Tuning an antibody against NusA

The target is NusA, a probable transcription termination protein from the archaeal class Thermoprotei. The site spans several helices and adjoining loops, mixing acidic, basic and hydrophobic side chains.

Target sequence: MPEIKLTPEGMRFLSLFQDFTKVTARDCIIDEEGNRIVFLVDPSDMGLAIGKNGANVKRLRKVLNREVEVVAYSNSLEDMVKNLMMPARVRSIRLVQTDSKKTLYITVAGEDKGLAIGKNGKNVSRAKLILKRYMDVDSVVIV

Starting antibody Fv: VH: QVQLVQSGAEVKKPGASVKVSCKASGYTFTSYVIHWVRQAPGQGLEWMGYINPGRGSAKYNEKFRGKATMTSDTSASTAYMELSSLRSDDTAVYYCARETDYGTPFAYWGQGTTVTVSS VL: DIVMTQSPSTLSASVGDRVTITCKASQDIVFALAWYQQKPGKAPKLLISDADTLESGVPSRFSGSGSGTEFTLTISSLQPDDFATYFCQQTLGLPNTFGQGTKLEIK

Predicted structure:
């Protein structure tokens, strides 16, 4: 089980998120390369965190002056992958370990591969960051 | 049409408790928090805290921790605020409020419940 | 706690006047400010959210501006229905504190 550590900056973002949305996020991932902050919340809090038509997230983007995304958390690898890939439909996953490197192969519906990868690979990059942090996955491949 | 309807005015003696209700309608009760705001006679508005009916959890302004207890009954779509150990300076109008669809500004307010504490 | 200070505390004006009320925050609240109108015996009514966004059904003579620590509410041509008390509220962090209010009275 990988150790999860929060930076002082991450703690400030979590506090602001809670005060602003009234939701206690489990974690936030600061993706400097993607210029975004990803908040992990319990599935039951997704509606409150996002707001009607995504309005709460839009307001957070203005306040934080960068992209903000909200993802439902799960302890289960398969469920976590399904959450990360939405709206792409996940058919199966396969975890392969070679030379102490773990690679996760995610099979999606054939027409959903573009959704799973995201523009400029942004969605699969997000998945890699989160799965590395929580599941010790080193690489992610969309099939 | 979102609507918040509060319980009626209360007159209490010092040391007593009061429980104010706020019945919500016109939206999914568990999808929004309910805030409580106090207004003492001739004074401004003071945020007291909120109840999250979806989680059954409350967040308090530290000034009111131990004084106010905020709860909800999901089956009745009703939020409650109980004030304990009442003093004369607890005399105020107490409002419940719901946020806008897009966040914290309070778009929907109950009509207010006047609590008068006198000996 | 973020302290919100309104000025003036009381303002006398005539129908047709342009009125400006100021709200200052004790720290940077970006755009996270709301304005409310309250008439005697009634609950507050939300006028403006996020500093400058007019709420549905609010007359266009109301407008808001500002960012950071200083914000204004403007009524471009005062109407009889506008005599009330006005409150600002910061909406960035808990507790979501209010200004002390500005009472707008008929001259």

Numbering is sequential along each chain, and antibody residues are labelled heavy or light. All structures and binding outcomes here come from computation rather than measurement. Each design is built on and compared with the baseline, the best design so far.

Heavy Ser31 only grazes target Leu48. What does heavy p.Ser31Tyr do?

Prediction: The calculation strongly disfavors it and finds no reliable pose. The ring may be too large here, though the serine's faint contact explains little.

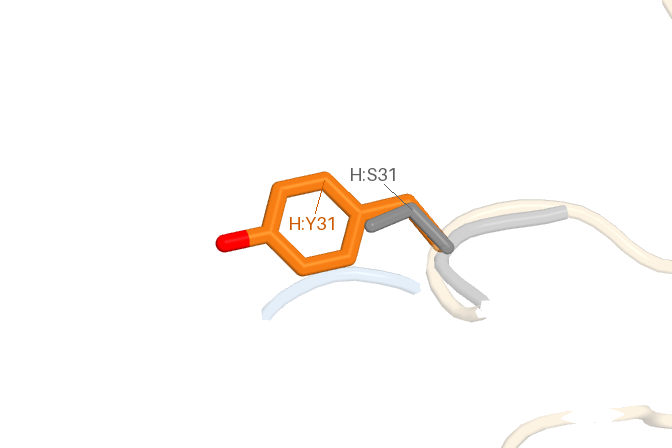
Heavy p.Ser31Tyr, old side chain gray and new orange, with no target residue (blue in close-ups) near enough to draw. Dashes in these pictures mark polar contacts in a single prediction; the text goes by what most predictions agree on, which may be fewer bonds.

Light Asn96, in CDR-L3, has no steady target contact. How does light p.Asn96Trp fare?

Prediction: It is heavily disfavored, and the antibody cannot be placed with confidence. Tryptophan's double ring may need more room than is available.

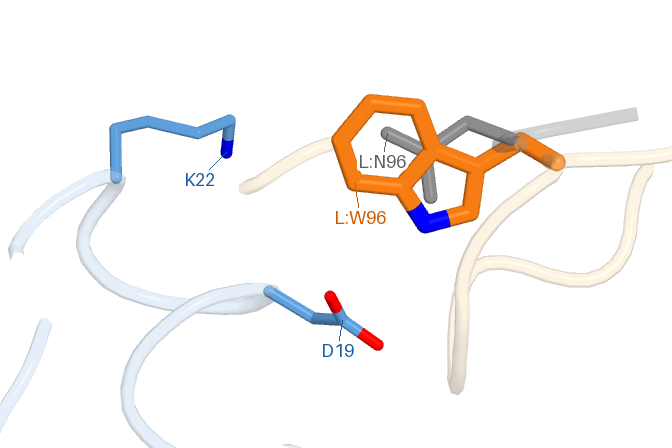
Light p.Asn96Trp with target Asp19 and Lys22.

Heavy Arg55 forms salt bridges with target Asp42 and Asp45, while heavy Gly103 brushes target Arg59. What follows from heavy p.Arg55Asn/p.Gly103Ile?

Prediction: The pair is strongly disfavored, with no dependable pose. Asparagine cannot form salt bridges, and branched isoleucine may strain CDR-H3; either could be responsible.

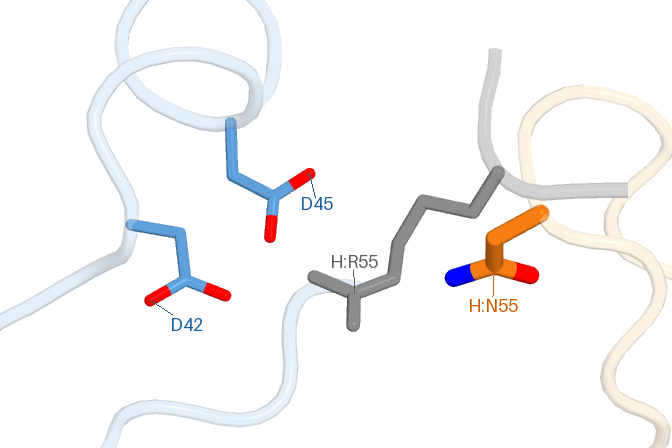
Heavy p.Arg55Asn with target Asp42 and Asp45.

Heavy Glu99 pairs with target Lys22. Heavy Asn52 grazes target Lys22 and Leu48, heavy Gly103 target Arg59, and light Gly93 target Asp19. What about heavy p.Asn52Ser/p.Glu99Arg/p.Gly103Glu with light p.Gly93Phe?

Prediction: The calculation disfavors this by a wide margin and leaves the pose uncertain. Arginine facing a lysine suggests repulsion, but that substitution is not isolated.

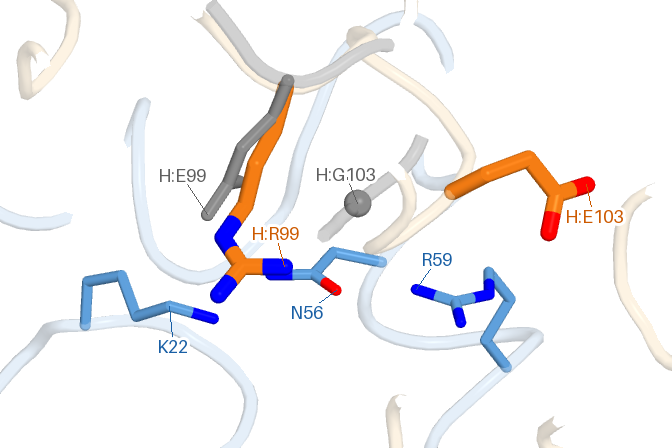
Heavy p.Glu99Arg/p.Gly103Glu on the baseline pose, with target Lys22, Asn56 and Arg59.

Heavy Tyr50 lies against target Lys22. How does heavy p.Tyr50Arg compare?

Prediction: It is sharply disfavored, and no credible complex emerges. The ring probably supports the lysine's hydrocarbon stem, whereas arginine brings a like charge.

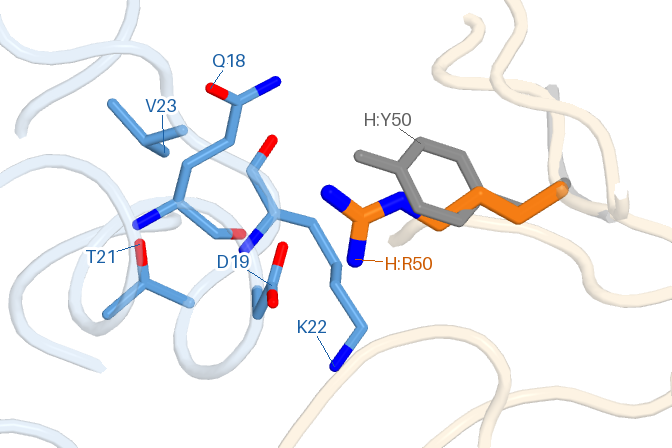
Heavy p.Tyr50Arg on the baseline pose, near target Gln18, Asp19 and Lys22.

Heavy Asn52 sits loosely by target Lys22 and Leu48, as light Val30 does by target Lys62 and Val63. What comes of heavy p.Asn52Arg with light p.Val30Asn?

Prediction: The calculation favors this design, which becomes the baseline. Heavy Arg52 forms a salt bridge with target Asp45 and rests on target Leu48, while light Asn30 keeps the same faint contacts. Light Leu92 gains packing against target Phe20, and heavy Arg55 loses its bridge to target Asp42. Arginine's reach and charge plausibly suit this acidic patch, although the two substitutions are not separated.

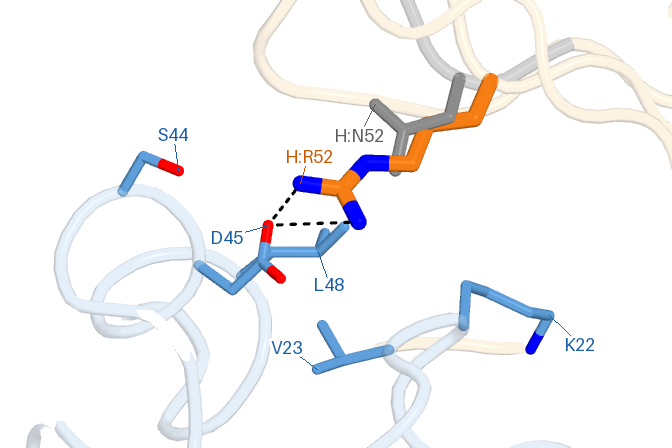
Heavy p.Asn52Arg with target Lys22, Asp45 and Leu48.

Heavy Tyr50 meets target Lys22, heavy Arg52 and Asp101 pair with target Asp45 and Lys52 respectively, and light Leu92 contacts target Phe20 and Val63. Where do heavy p.Tyr50Gln/p.Arg52Tyr/p.Asp101Ser and light p.Leu92Ile lead?

Prediction: The design is disfavored. The antibody adopts a different pose, with heavy Tyr52 against target Lys132 and Arg133 and the other new residues making only glancing contact. Removing two salt bridges may release it from the original site.

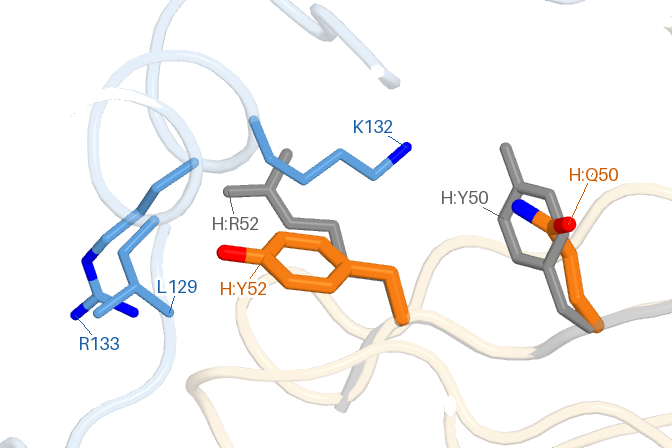
Heavy p.Tyr50Gln/p.Arg52Tyr with target Leu129, Lys132 and Arg133, the baseline overlaid on this design's pose.

Light Leu94 packs against target Asp19 and makes a backbone hydrogen bond to it. What does light p.Leu94Ser change?

Prediction: The calculation is about indifferent, so the baseline stays. Serine keeps the backbone bond and trades packing for another hydrogen bond to target Asp19. Heavy Lys59 gains a salt bridge to that aspartate, and heavy Arg52 bonds to the backbone of target Lys22, but heavy Tyr102 and Thr104 lose backbone bonds to target Arg59. Gains and losses may cancel.

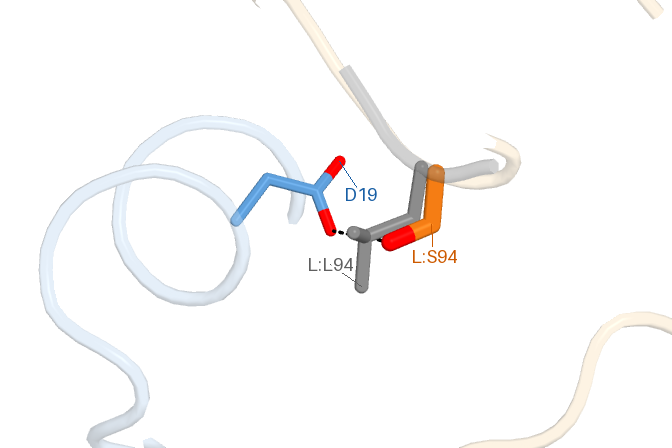
Light p.Leu94Ser with target Asp19.

Besides those backbone bonds, the baseline has heavy Tyr102 resting on target Ala55 and heavy Thr104 hydrogen bonding to target Lys22. Light Leu92 touches target Phe20 and Val63, and light Leu94 target Asp19. How about heavy p.Tyr102Glu/p.Thr104Leu with light p.Leu92Phe/p.Leu94Ser?

Prediction: Favored by the calculation, all four enter the baseline. Heavy Glu102 keeps the tyrosine's contacts, heavy Leu104 only skims the target, and light Phe92 packs against target Leu16 and Val63. Light Ser94 bonds twice to target Asp19. Heavy Arg55 and Lys59 gain salt bridges to target Asp42 and Asp19 respectively, and light Asn30 settles against target Val63. Glutamate may suit its basic surroundings and phenylalanine its hydrophobic patch, but the credit belongs to the set.

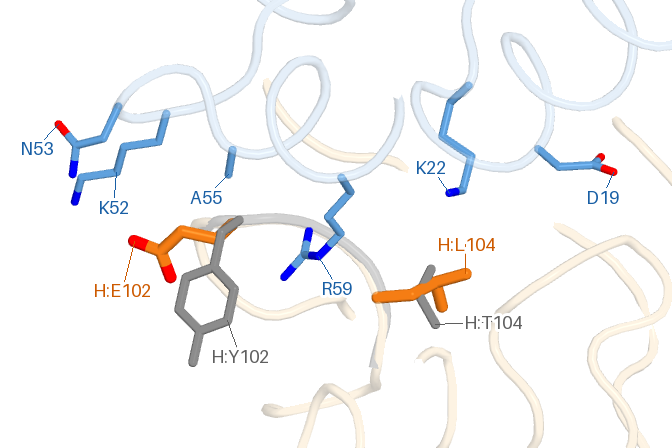
Heavy p.Tyr102Glu/p.Thr104Leu with target Lys22, Lys52, Ala55 and Arg59.

Heavy Arg55 bridges to target Asp42 and Asp45, heavy Glu99 to target Lys22, and heavy Asp101 to target Lys52. Light Asn30 touches target Val63. What happens with heavy p.Arg55Ser/p.Glu99Pro/p.Asp101Gly and light p.Asn30Arg?

Prediction: This is strongly disfavored, without a trustworthy pose. Removing three charged partners probably costs much of the electrostatic match, and proline may distort the loop.

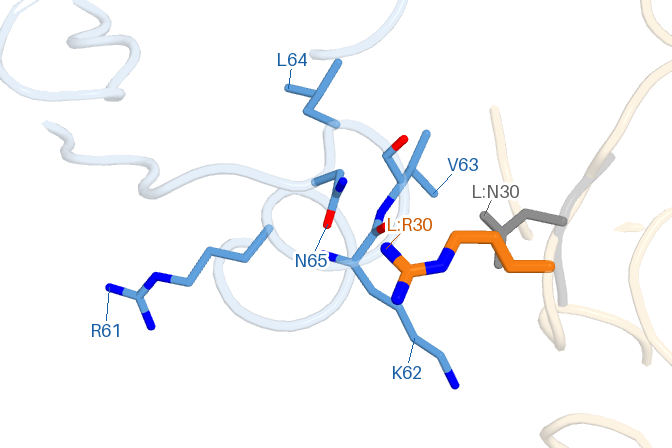
Light p.Asn30Arg on the baseline pose, near target Arg61, Lys62 and Val63.

Heavy Gly103 brushes target Arg59, and light Ser94 bonds twice to target Asp19. How does heavy p.Gly103Pro with light p.Ser94Leu fare?

Prediction: The calculation disfavors it. Proline packs against target Phe20 and Arg59, and leucine exchanges a hydrogen bond for packing. Heavy Leu104 and light Thr91 gain contacts, but heavy Glu102 loses its hold on target Ala55 and Arg59, and heavy Arg55 its bridge to target Asp42. A reshaped CDR-H3 may cost more than the added contacts return.

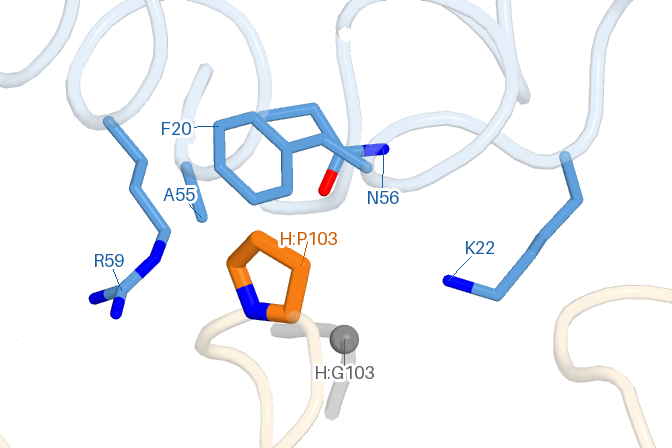
Heavy p.Gly103Pro with target Phe20, Ala55 and Arg59.

Heavy Arg52 engages target Asp45 and Leu48, heavy Glu102 and Gly103 lie by target Arg59, and light Ser94 holds target Asp19. What of heavy p.Arg52Asn/p.Glu102Pro/p.Gly103Pro with light p.Ser94Leu?

Prediction: It is heavily disfavored, and its pose is unresolved. Asparagine gives up a salt bridge, and consecutive prolines may lock the loop in an unsuitable shape.

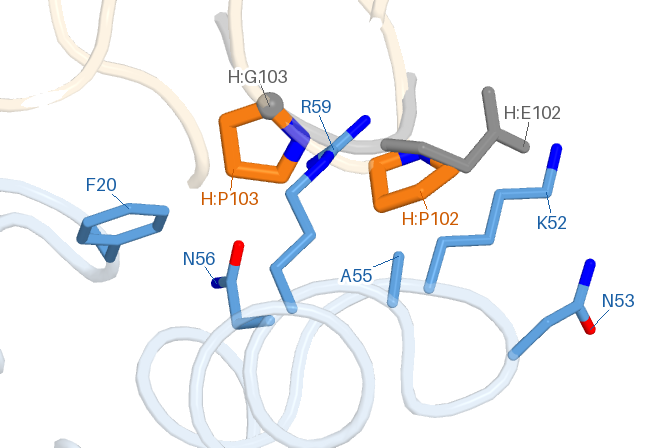
Heavy p.Glu102Pro/p.Gly103Pro on the baseline pose, with target Phe20, Ala55 and Arg59.

Heavy Arg52 pairs with target Asp45, while heavy Leu104 skims target Asp19, Lys22 and Arg59. What does heavy p.Arg52Gln/p.Leu104Trp bring?

Prediction: The calculation strongly disfavors the pair and offers no reliable placement. Glutamine lacks the charge, and tryptophan may crowd the interface.

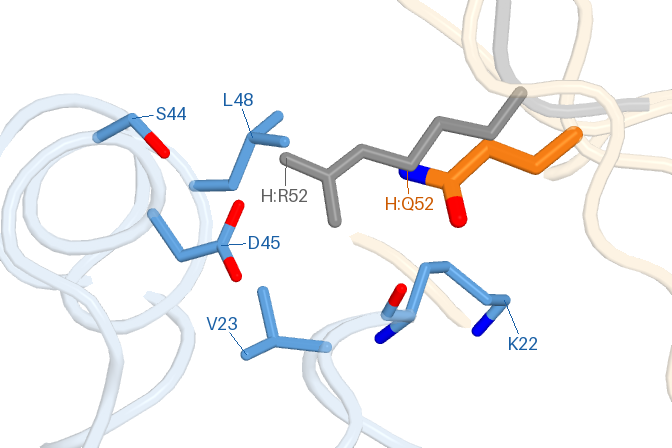
Heavy p.Arg52Gln with target Ser44, Asp45 and Leu48.

Heavy Tyr50 supports target Lys22, heavy Arg55 pairs with target Asp42 and Asp45, heavy Asp101 pairs with target Lys52, and heavy Gly103 grazes target Arg59. How does heavy p.Tyr50Val/p.Arg55Asn/p.Asp101Ser/p.Gly103Ile compare?

Prediction: It is disfavored by a large margin, with no convincing pose. Losing a ring, two charges and a flexible glycine offers several possible causes.

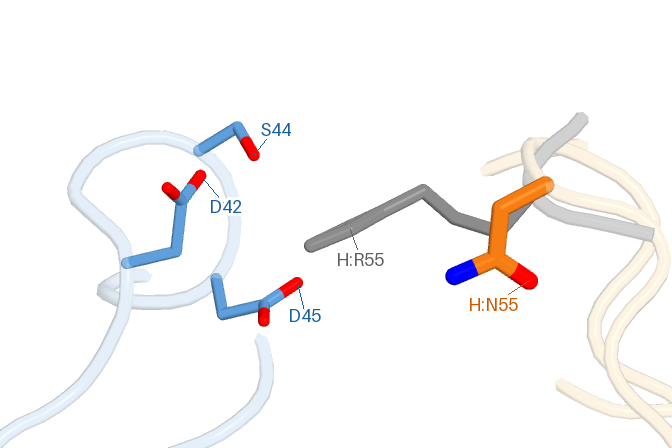
Heavy p.Arg55Asn on the baseline pose, with target Asp42, Ser44 and Asp45.

Light Asn96 still lacks a steady partner. What does light p.Asn96Phe do?

Prediction: The substitution is favored and joins the baseline. The ring packs against target Asp19, and heavy Leu104 now rests on target Lys22. Phenylalanine may fill a gap too small for tryptophan, though tryptophan was tried on a different baseline.

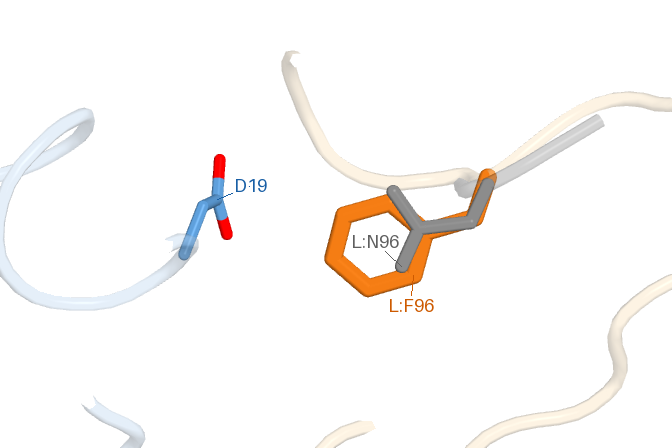
Light p.Asn96Phe with target Asp19.

Heavy Tyr50 still lies against target Lys22. What follows from heavy p.Tyr50Asp?

Prediction: The calculation sharply disfavors it and cannot settle on a pose. Since both aspartate and arginine fare poorly, aromatic packing probably matters more here than charge.

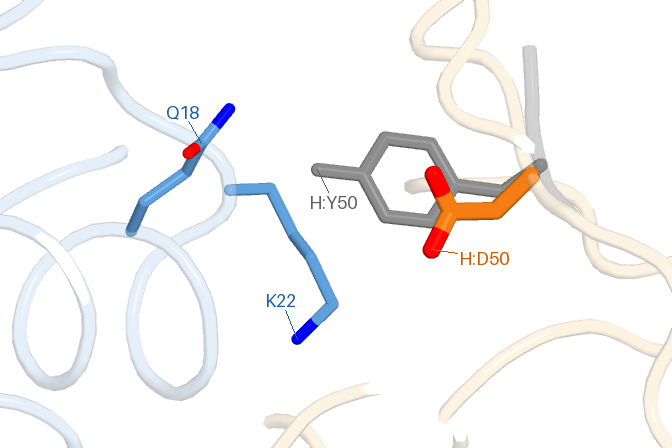
Heavy p.Tyr50Asp on the baseline pose, with target Gln18 and Lys22.

Heavy Ser31 grazes target Leu48, heavy Glu99 and Leu104 hold target Lys22, and heavy Glu102 meets target Ala55 and Arg59. What about heavy p.Ser31Thr/p.Glu99Arg/p.Glu102Leu/p.Leu104Met?

Prediction: The design is strongly disfavored and yields no dependable complex. Charge reversal beside target Lys22 is again a suspect, though the other substitutions may contribute.

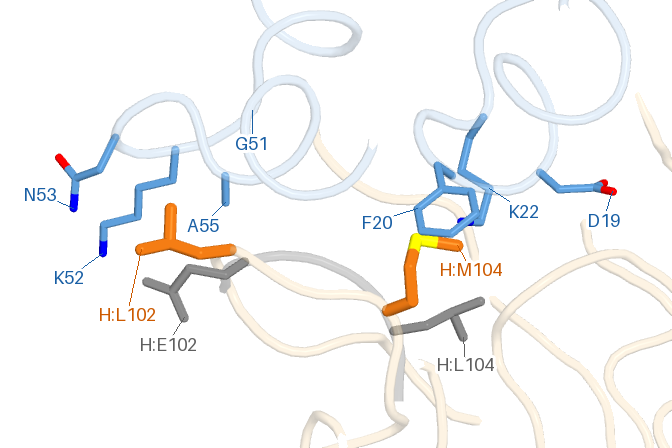
Heavy p.Glu102Leu/p.Leu104Met on the baseline pose, with target Lys22, Lys52 and Ala55.

The best design overall carries heavy p.Asn52Arg/p.Tyr102Glu/p.Thr104Leu and light p.Val30Asn/p.Leu92Phe/p.Leu94Ser/p.Asn96Phe. The calculation favors it greatly over the start and models its interface confidently.

Final sequence: VH: QVQLVQSGAEVKKPGASVKVSCKASGYTFTSYVIHWVRQAPGQGLEWMGYIRPGRGSAKYNEKFRGKATMTSDTSASTAYMELSSLRSDDTAVYYCARETDEGLPFAYWGQGTTVTVSS VL: DIVMTQSPSTLSASVGDRVTITCKASQDINFALAWYQQKPGKAPKLLISDADTLESGVPSRFSGSGSGTEFTLTISSLQPDDFATYFCQQTFGSPFTFGQGTKLEIK

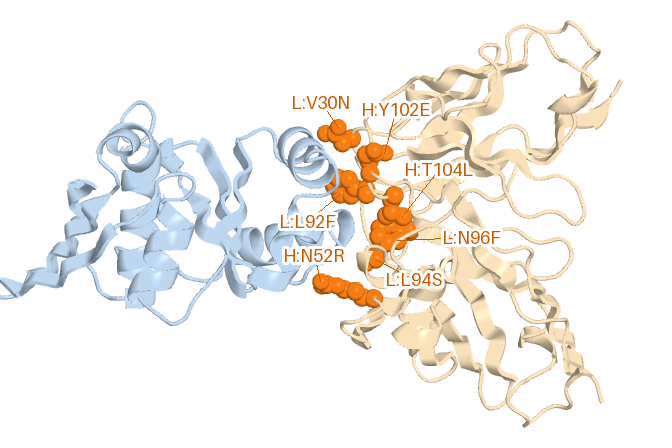
The whole final complex, target pale blue and antibody pale orange, with side chains that differ from the start as orange spheres.

The predictions favor a binder that surrounds target Lys22, with an aromatic ring at heavy 50, an acid at heavy 99 and packing from heavy Val33 and Leu104. Around this center they favor complementary charges: heavy Arg52 and Arg55 for the patch of target Asp42 and Asp45, heavy Lys59 for target Asp19, heavy Asp101 for target Lys52, and light Asp50 for target Arg59, with heavy Glu102 nearby.

On the light chain, the favored design sets Phe31 and Phe92 against the surface around target Val63, and meets target Asp19 with hydrogen bonds from Ser94 and packing from Phe96. The predictions argue against a charge at heavy 50, tyrosine at heavy 31 and tryptophan at light 96. Less certainly, because these come only in combinations, they disfavor removing the heavy chain's salt bridges or replacing heavy Gly103.